# Substitutions at a nanobody interface with a YlxR family protein

The starting nanobody (VHH) covers one face of a long helix, the beginning of a shorter helix and the adjoining loops of its target, a YlxR family protein from Micrococcaceae. All structures and binding effects are computed, and none has been tested experimentally.

Target sequence: MARTTREGGDGARMKLHQQRTCIGCRTITSKNELLRWVLNEGTPLRAVSLDLQGSAFGRGTWTHGTQKCVRQAVQRKAFARAFRSAVDDSQVVQEFTAYEDQLAARQQSGKHDESGSEI

Starting nanobody: QVQLVESGGGLVQPGGSLRLSCAASGFTFDDYSMIWVRQAPGKGPEWIAYINIFGKTYRDDSTKGRFTISRDNAKNTLYLQMTSLKPEDTALYYCARANPVSGGYAYRGPGTQVTVSS

In silico complex, binder last:
Amino acid sequence: MARTTREGGDGARMKLHQQRTCIGCRTITSKNELLRWVLNEGTPLRAVSLDLQGSAFGRGTWTHGTQKCVRQAVQRKAFARAFRSAVDDSQVVQEFTAYEDQLAARQQSGKHDESGSEI
Amino acid sequence: QVQLVESGGGLVQPGGSLRLSCAASGFTFDDYSMIWVRQAPGKGPEWIAYINIFGKTYRDDSTKGRFTISRDNAKNTLYLQMTSLKPEDTALYYCARANPVSGGYAYRGPGTQVTVSS
Repeated sequence: MARTTREGGDGARMKLHQQRTCIGCRTITSKNELLRWVLNEGTPLRAVSLDLQGSAFGRGTWTHGTQKCVRQAVQRKAFARAFRSAVDDSQVVQEFTAYEDQLAARQQSGKHDESGSEI
Repeated sequence: QVQLVESGGGLVQPGGSLRLSCAASGFTFDDYSMIWVRQAPGKGPEWIAYINIFGKTYRDDSTKGRFTISRDNAKNTLYLQMTSLKPEDTALYYCARANPVSGGYAYRGPGTQVTVSS
């Protein structure tokens, strides 16, 4: 059998092998292509919020990082189904849109790359 | 299977105009925010314009309003209208699909060269 040397070893492939279902379109894909959403434990309305750092504890759910999948998740009440409870998903689309806006600014300035400490 | 192909570059004198096109295939173009990026020799890539799926645009201040991004979803095509071109605009221009998960972009095309020289 021929042995071949590969760059990008098993660590990179294992990251790509972790898969989740996008609750917007219901397709299974790599977790690296999905945004994580969590319930805000501190609000009486159980608000759904974007977990950019992946560090929030508790149940999470995932969407593709596209307006289509985020909007479909809201339109189809997929967050309530994923969290198995009533939730407040009224700000989800606005939060994702604001995040997209910040990405454009961040790439131009580099501001958050260097000053992204938690408060 | 995702494919982006740029065209419309070339040699132009300072003060001139060009319209770049980016033909998209292999994915649902309407569902993705798109960007124009340029890379001059010896420099890193520079985001110059961004358009979301609703047609809202964001642009780099370095172009000072001289460049306009647009999209035609019926034709799966992204555009960059460039005016008042300057020698410092000389670069390889390519389109890419924005990736909010990574905070960067993916699936760039090979690019089209823009050269501004007298």

Numbering is sequential along each chain and follows no antibody scheme. Every substitution is made in the binder, and each design is compared with the current lead, initially the starting nanobody.

## 1. p.Ser33Gly

Ser33 in CDR1 hydrogen-bonds to target Glu100. Replacing it with glycine is predicted to reduce binding sharply. No reliable complex emerges, possibly because glycine both removes the hydroxyl and loosens the backbone.

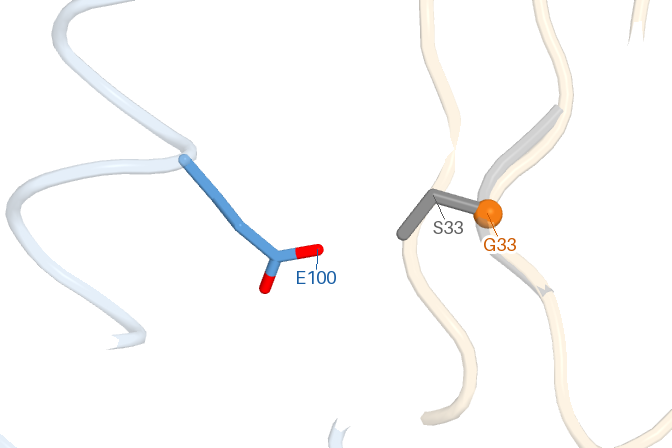
p.Ser33Gly beside target Glu100, with the old side chain in gray, the new in orange and target residues in blue. Throughout, dashed lines are the polar contacts of just the one model drawn; the text follows the consensus of the predictions, so the two can differ.

## 2. p.Ala106Asp

Ala106 in CDR3 has no persistent target contact. With aspartate here, modeled association is favored, and this design becomes the current lead.

The binder shifts, and the Asp106 backbone hydrogen-bonds to that of target Glu7. Binder Leu4, Tyr105 and Tyr107 gain contacts with target Thr4, Glu7 and Arg6, respectively, while Ser33 loses its bond. The benefit probably comes from engaging the target's N-terminal strand, since no new salt bridge appears.

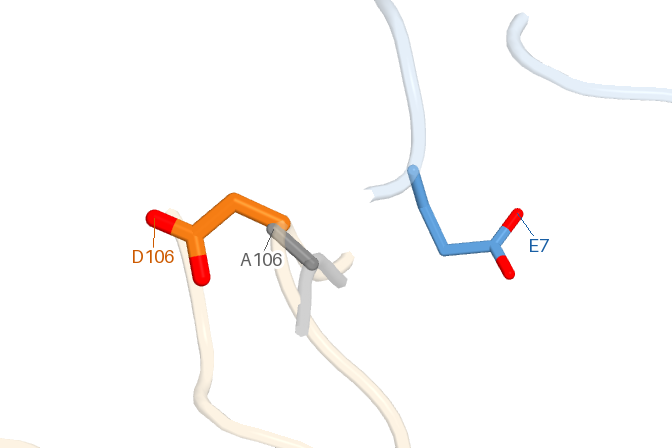
p.Ala106Asp beside target Glu7.

## 3. p.Val101Glu

Val101 in CDR3 rests against target Glu33, Leu34 and Leu35. The variant's predicted affinity is far lower than the current lead's. Its placement is uncertain, and a carboxylate plausibly suits neither the leucines nor the neighboring acid.

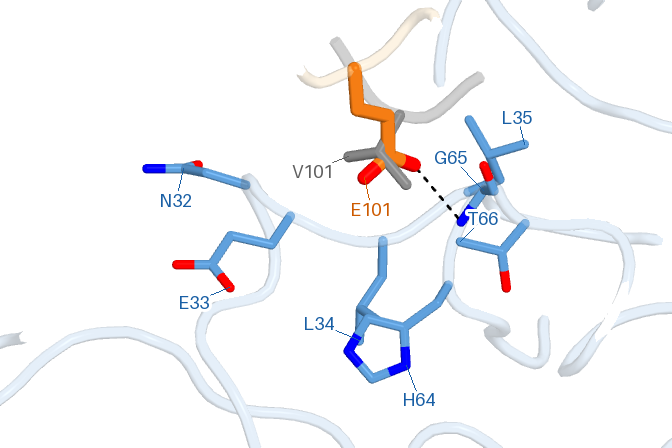
p.Val101Glu with target Glu33, Leu34 and Leu35.

## 4. p.Val101His

Histidine replaces the same valine on target residues 33–35. Computed binding is diminished in this mutant. In a shifted complex, His101 meets target Leu35 and Gly65 and hydrogen-bonds to Tyr99, but leaves Glu33 and Leu34. Contacts elsewhere also rearrange, suggesting that the ring fits less readily than compact valine.

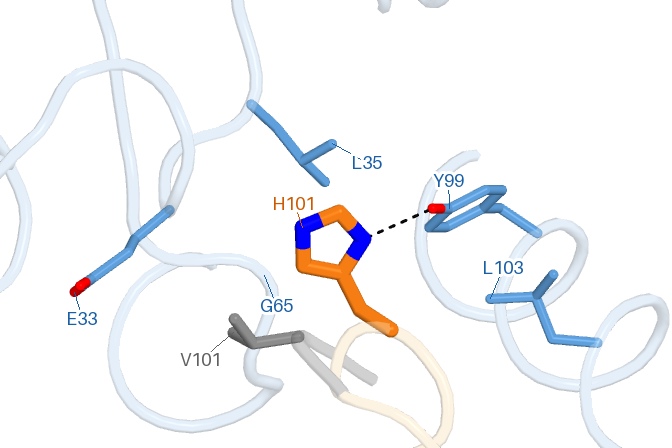
p.Val101His with target Glu33, Leu35, Gly65 and Tyr99.

## 5. p.Tyr32Asn and p.Tyr50Phe

Tyr32 in CDR1 lies against target Thr66, and Tyr50 in CDR2 against target Ala104. The pair is predicted to be strongly destabilizing for binding. Asn32 only grazes Thr66, whereas Phe50 keeps its contact. Lost packing at position 32 may contribute, but neither substitution is isolated.

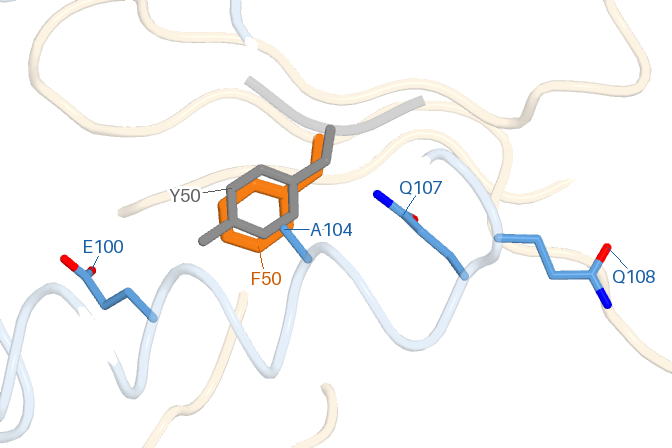
p.Tyr50Phe with target Glu100 and Ala104.

## 6. p.Tyr32Thr

Here only Tyr32, the partner of target Thr66, changes. The prediction is that threonine reduces binding. Thr32 makes no lasting contact, and new hydrogen bonds from binder Asp31, Ser33 and Tyr50 apparently fail to compensate for the missing ring.

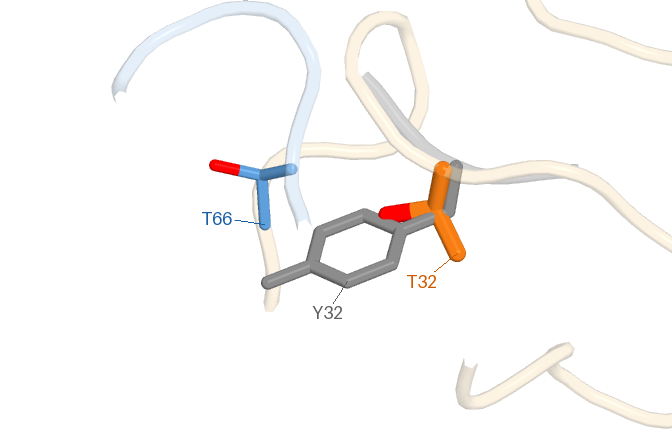
p.Tyr32Thr beside target Thr66.

## 7. p.Phe54Leu and p.Asp106Ser

Phe54 in CDR2 touches target Gln67, while Asp106 pairs with the backbone of target Glu7. Modeled association is heavily disfavored relative to the current lead. Without a dependable structure, the loss cannot be assigned to either site.

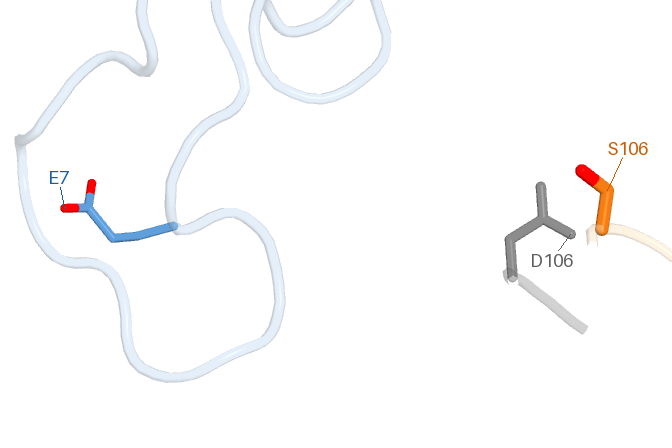
p.Asp106Ser beside target Glu7.

## 8. p.Asn52Thr and p.Ile53Val

In CDR2, Asn52 brushes target Asp101 and Ile53 leans on target Gln67. The variant's computed affinity is higher, and both substitutions join the current lead. Thr52 lightly touches target Glu100, and Val53 retains Gln67. These similar contacts do not explain the gain.

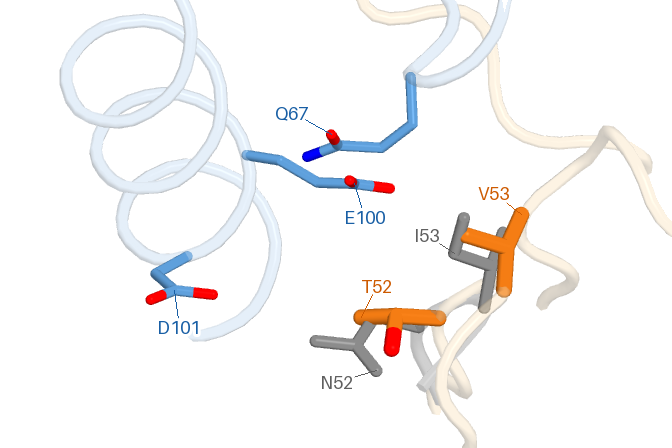
p.Asn52Thr and p.Ile53Val with target Gln67, Glu100 and Asp101.

## 9. p.Asp31Asn and p.Tyr105Ser

Asp31 in CDR1 forms a salt bridge with target Lys68, and Tyr105 in CDR3 lies against target Glu7. Predicted binding is greatly diminished in this mutant. No clear binding mode remains, which could reflect the lost charge, the lost ring or both.

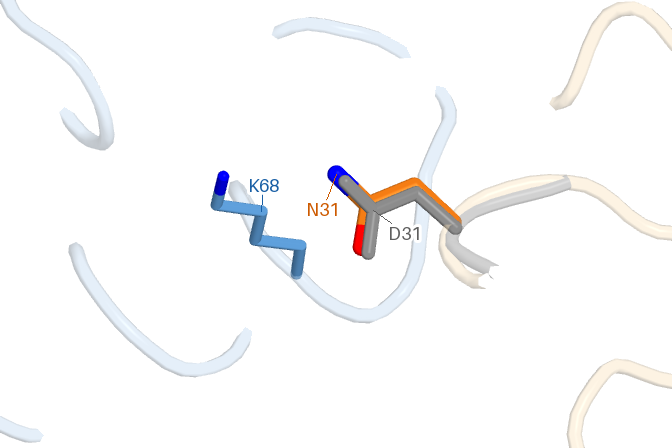
p.Asp31Asn beside target Lys68.

## 10. p.Ser33Tyr and p.Pro100Ile

In the current lead, Ser33 again hydrogen-bonds to target Glu100. Pro100 in CDR3 contacts target Gly65, Phe96 and Tyr99, with a backbone hydrogen bond to the last. The computed verdict is severe destabilization of binding. The complex is poorly defined; tyrosine may crowd position 33, although isoleucine could also contribute.

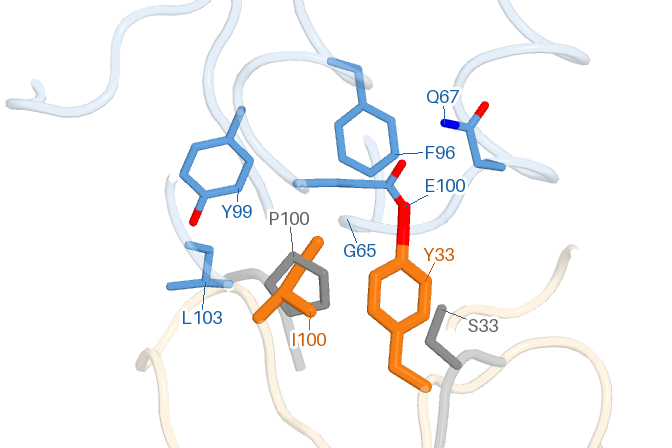
p.Ser33Tyr and p.Pro100Ile with target Phe96, Tyr99 and Glu100.

## 11. p.Tyr32Asn and p.Lys56Glu

Tyr32 contacts target Thr66, and Lys56 in CDR2 forms a salt bridge with target Asp101. Together, the substitutions are predicted to reduce binding sharply. No trustworthy arrangement results. Repulsion between Glu56 and Asp101 may compound the loss of the ring.

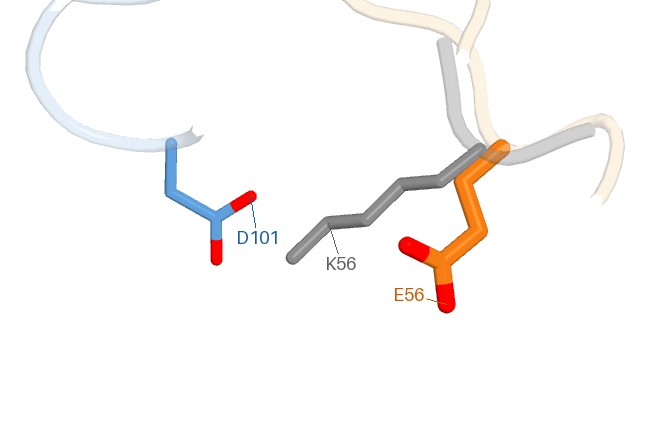
p.Lys56Glu beside target Asp101.

## 12. p.Asp31Glu and p.Ser33Ala

Asp31 pairs with target Lys68, and Ser33 with target Glu100. For the binder carrying both substitutions, modeled association is disfavored. Glu31 preserves the salt bridge, but Ala33 has no stable contact, making the missing hydroxyl the likelier, though unproven, cause.

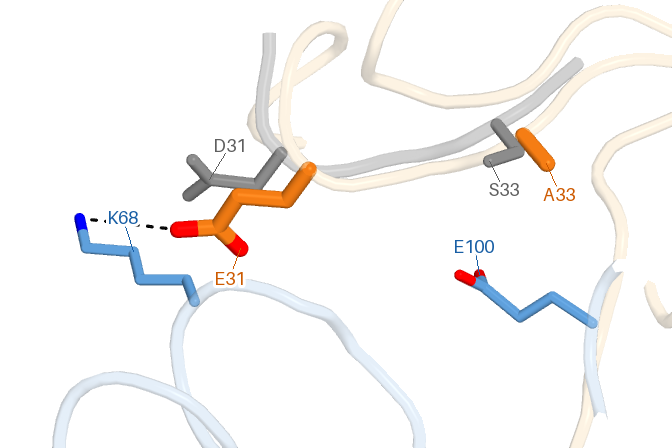
p.Asp31Glu and p.Ser33Ala with target Lys68 and Glu100.

## 13. p.Ser33Val

Valine replaces the serine that bonds to target Glu100. The variant's predicted affinity is much lower, and the binder cannot be placed reliably. Valine's side chain cannot donate a hydrogen bond, and its branching may crowd the site.

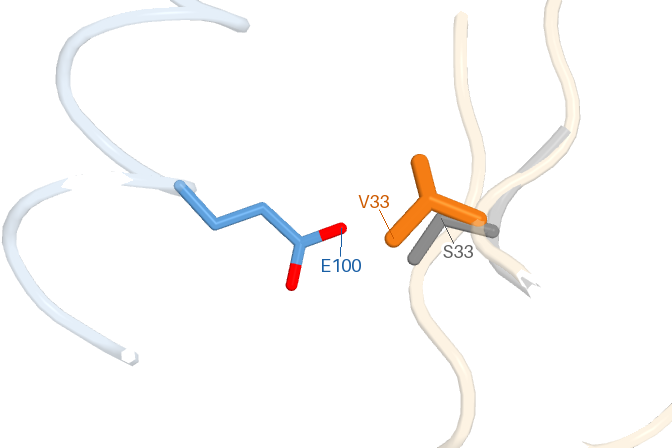
p.Ser33Val beside target Glu100.

## 14. p.Tyr58Glu and p.Tyr105Phe

Tyr58 in CDR2 hydrogen-bonds to target Asp101 and covers it and Ala104, while Tyr105 touches target Glu7. Computed binding is greatly diminished in this mutant, with no well-defined complex. Placing an acid beside Asp101 seems the harsher change, but the effects are not separated.

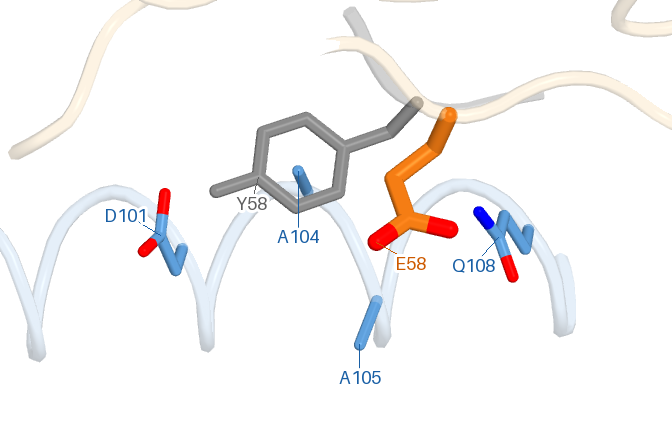
p.Tyr58Glu with target Asp101 and Ala104.

## 15. p.Tyr50Ile

Tyr50 now hydrogen-bonds to target Glu100 and lies against it and Ala104. Isoleucine is predicted to be strongly destabilizing for binding. Ile50 touches target Ala104 and Gln107 but not Glu100, and binder Tyr58 loses its bond to target Asp101. Tyrosine probably supports both polar links to this helix.

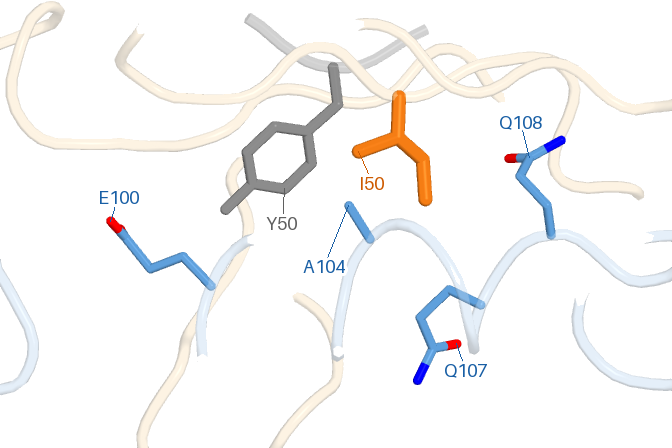
p.Tyr50Ile with target Glu100, Ala104 and Gln107.

## 16. p.Gly103Trp

The backbone of Gly103 in CDR3 hydrogen-bonds to target Gln107. The prediction for tryptophan is a large reduction in binding. Trp103 scarcely contacts Gln107, suggesting that the loop needs glycine's small size or conformational freedom.

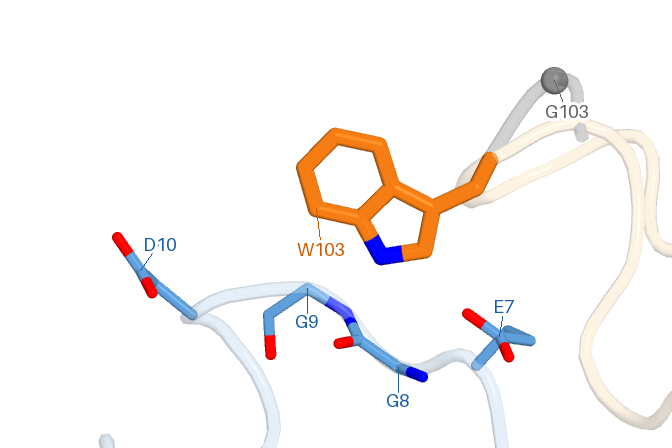
p.Gly103Trp with target Glu7, Gly8, Gly9 and Asp10.

## 17. p.Pro100Met

Pro100 sits against target Gly65, Phe96 and Tyr99. With methionine, modeled association is favored, and this design becomes the current lead.

Met100 keeps those contacts and the backbone bond to Tyr99 while also reaching target Glu100 and Leu103. Binder Thr52 settles against Glu100 as well. The longer, flexible side chain probably fills this largely hydrophobic site more completely.

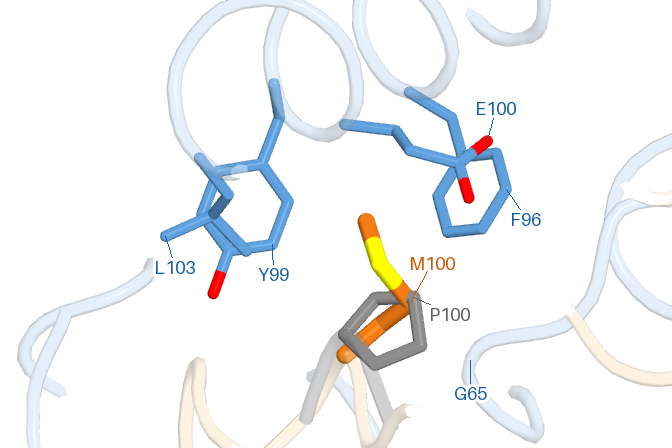
p.Pro100Met with target Phe96, Tyr99, Glu100 and Leu103.

## 18. p.Phe54Tyr

Phe54 now contacts target Gln67 and Arg71. The variant's predicted affinity is about the same, and the current lead is retained. Tyr54 keeps only Gln67, and binder Arg108 loses contact with target Glu7. The added hydroxyl seems to offer no net benefit.

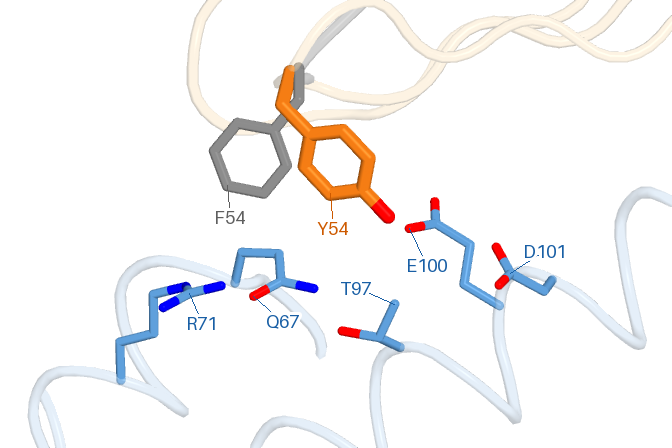
p.Phe54Tyr with target Gln67 and Arg71.

## 19. p.Met100His

Met100 spans target Gly65, Phe96, Tyr99, Glu100 and Leu103. Computed binding is greatly diminished in the histidine mutant. His100 keeps most contacts and adds a hydrogen bond to the Gly65 backbone, but no longer packs against Tyr99. Binder Ser33 and Tyr50 both lose their bonds to target Glu100, so the rigid, polar ring may disturb its surroundings.

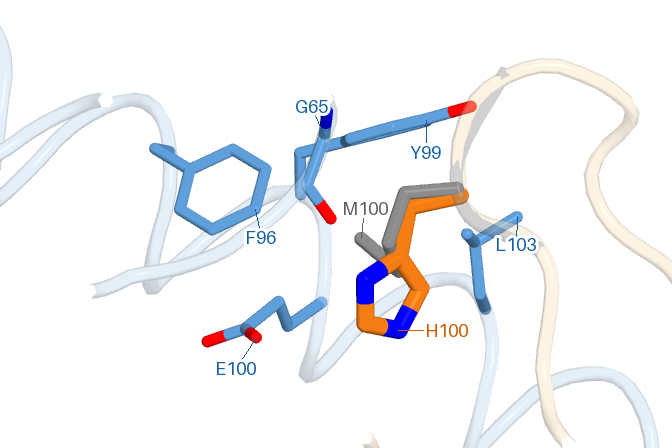
p.Met100His with target Gly65, Tyr99 and Glu100.

## The resulting binder and the target's preferences

Design 17 is the best overall, carrying p.Asn52Thr, p.Ile53Val, p.Pro100Met and p.Ala106Asp. It is predicted to bind far better than the starting nanobody, and its interface is modeled with confidence.

Final nanobody: QVQLVESGGGLVQPGGSLRLSCAASGFTFDDYSMIWVRQAPGKGPEWIAYITVFGKTYRDDSTKGRFTISRDNAKNTLYLQMTSLKPEDTALYYCARANMVSGGYDYRGPGTQVTVSS

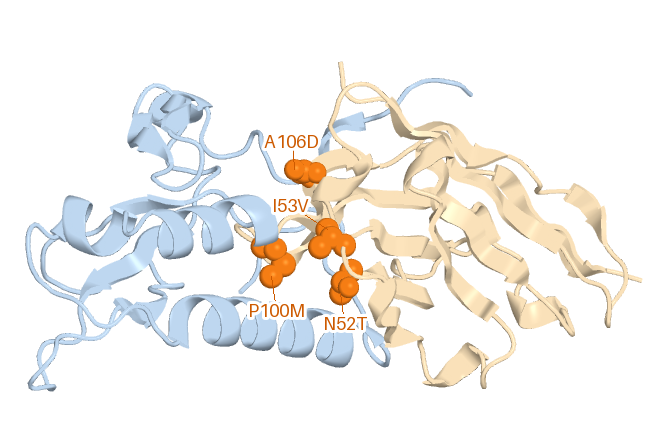
The final complex, with the target in pale blue, the binder in pale orange and side chains that differ from the start as orange spheres.

In CDR3, the predictions favor nonpolar side chains of suitable shape: flexible methionine at 100 against target Phe96, Tyr99 and Leu103, and compact valine at 101 against target residues 33–35. They also favor Asp106, which is accompanied by backbone pairing with the target's N-terminal strand.

Facing the acidic target residues Glu100 and Asp101, the favored binder presents hydrogen-bond donors at Ser33, Tyr50 and Tyr58 and a positive charge at Lys56. Near the shorter helix, it keeps an acid at 31, tyrosine at 32 and either phenylalanine or tyrosine at 54. Support for positions 31, 56 and 58, as for Thr52 and Val53, comes only from paired substitutions.

The predictions argue against replacing Ser33, removing the rings at 32 or 50, adding tryptophan's bulk at 103, and placing histidine at 100 or 101. New acids facing acidic target residues also appear best avoided.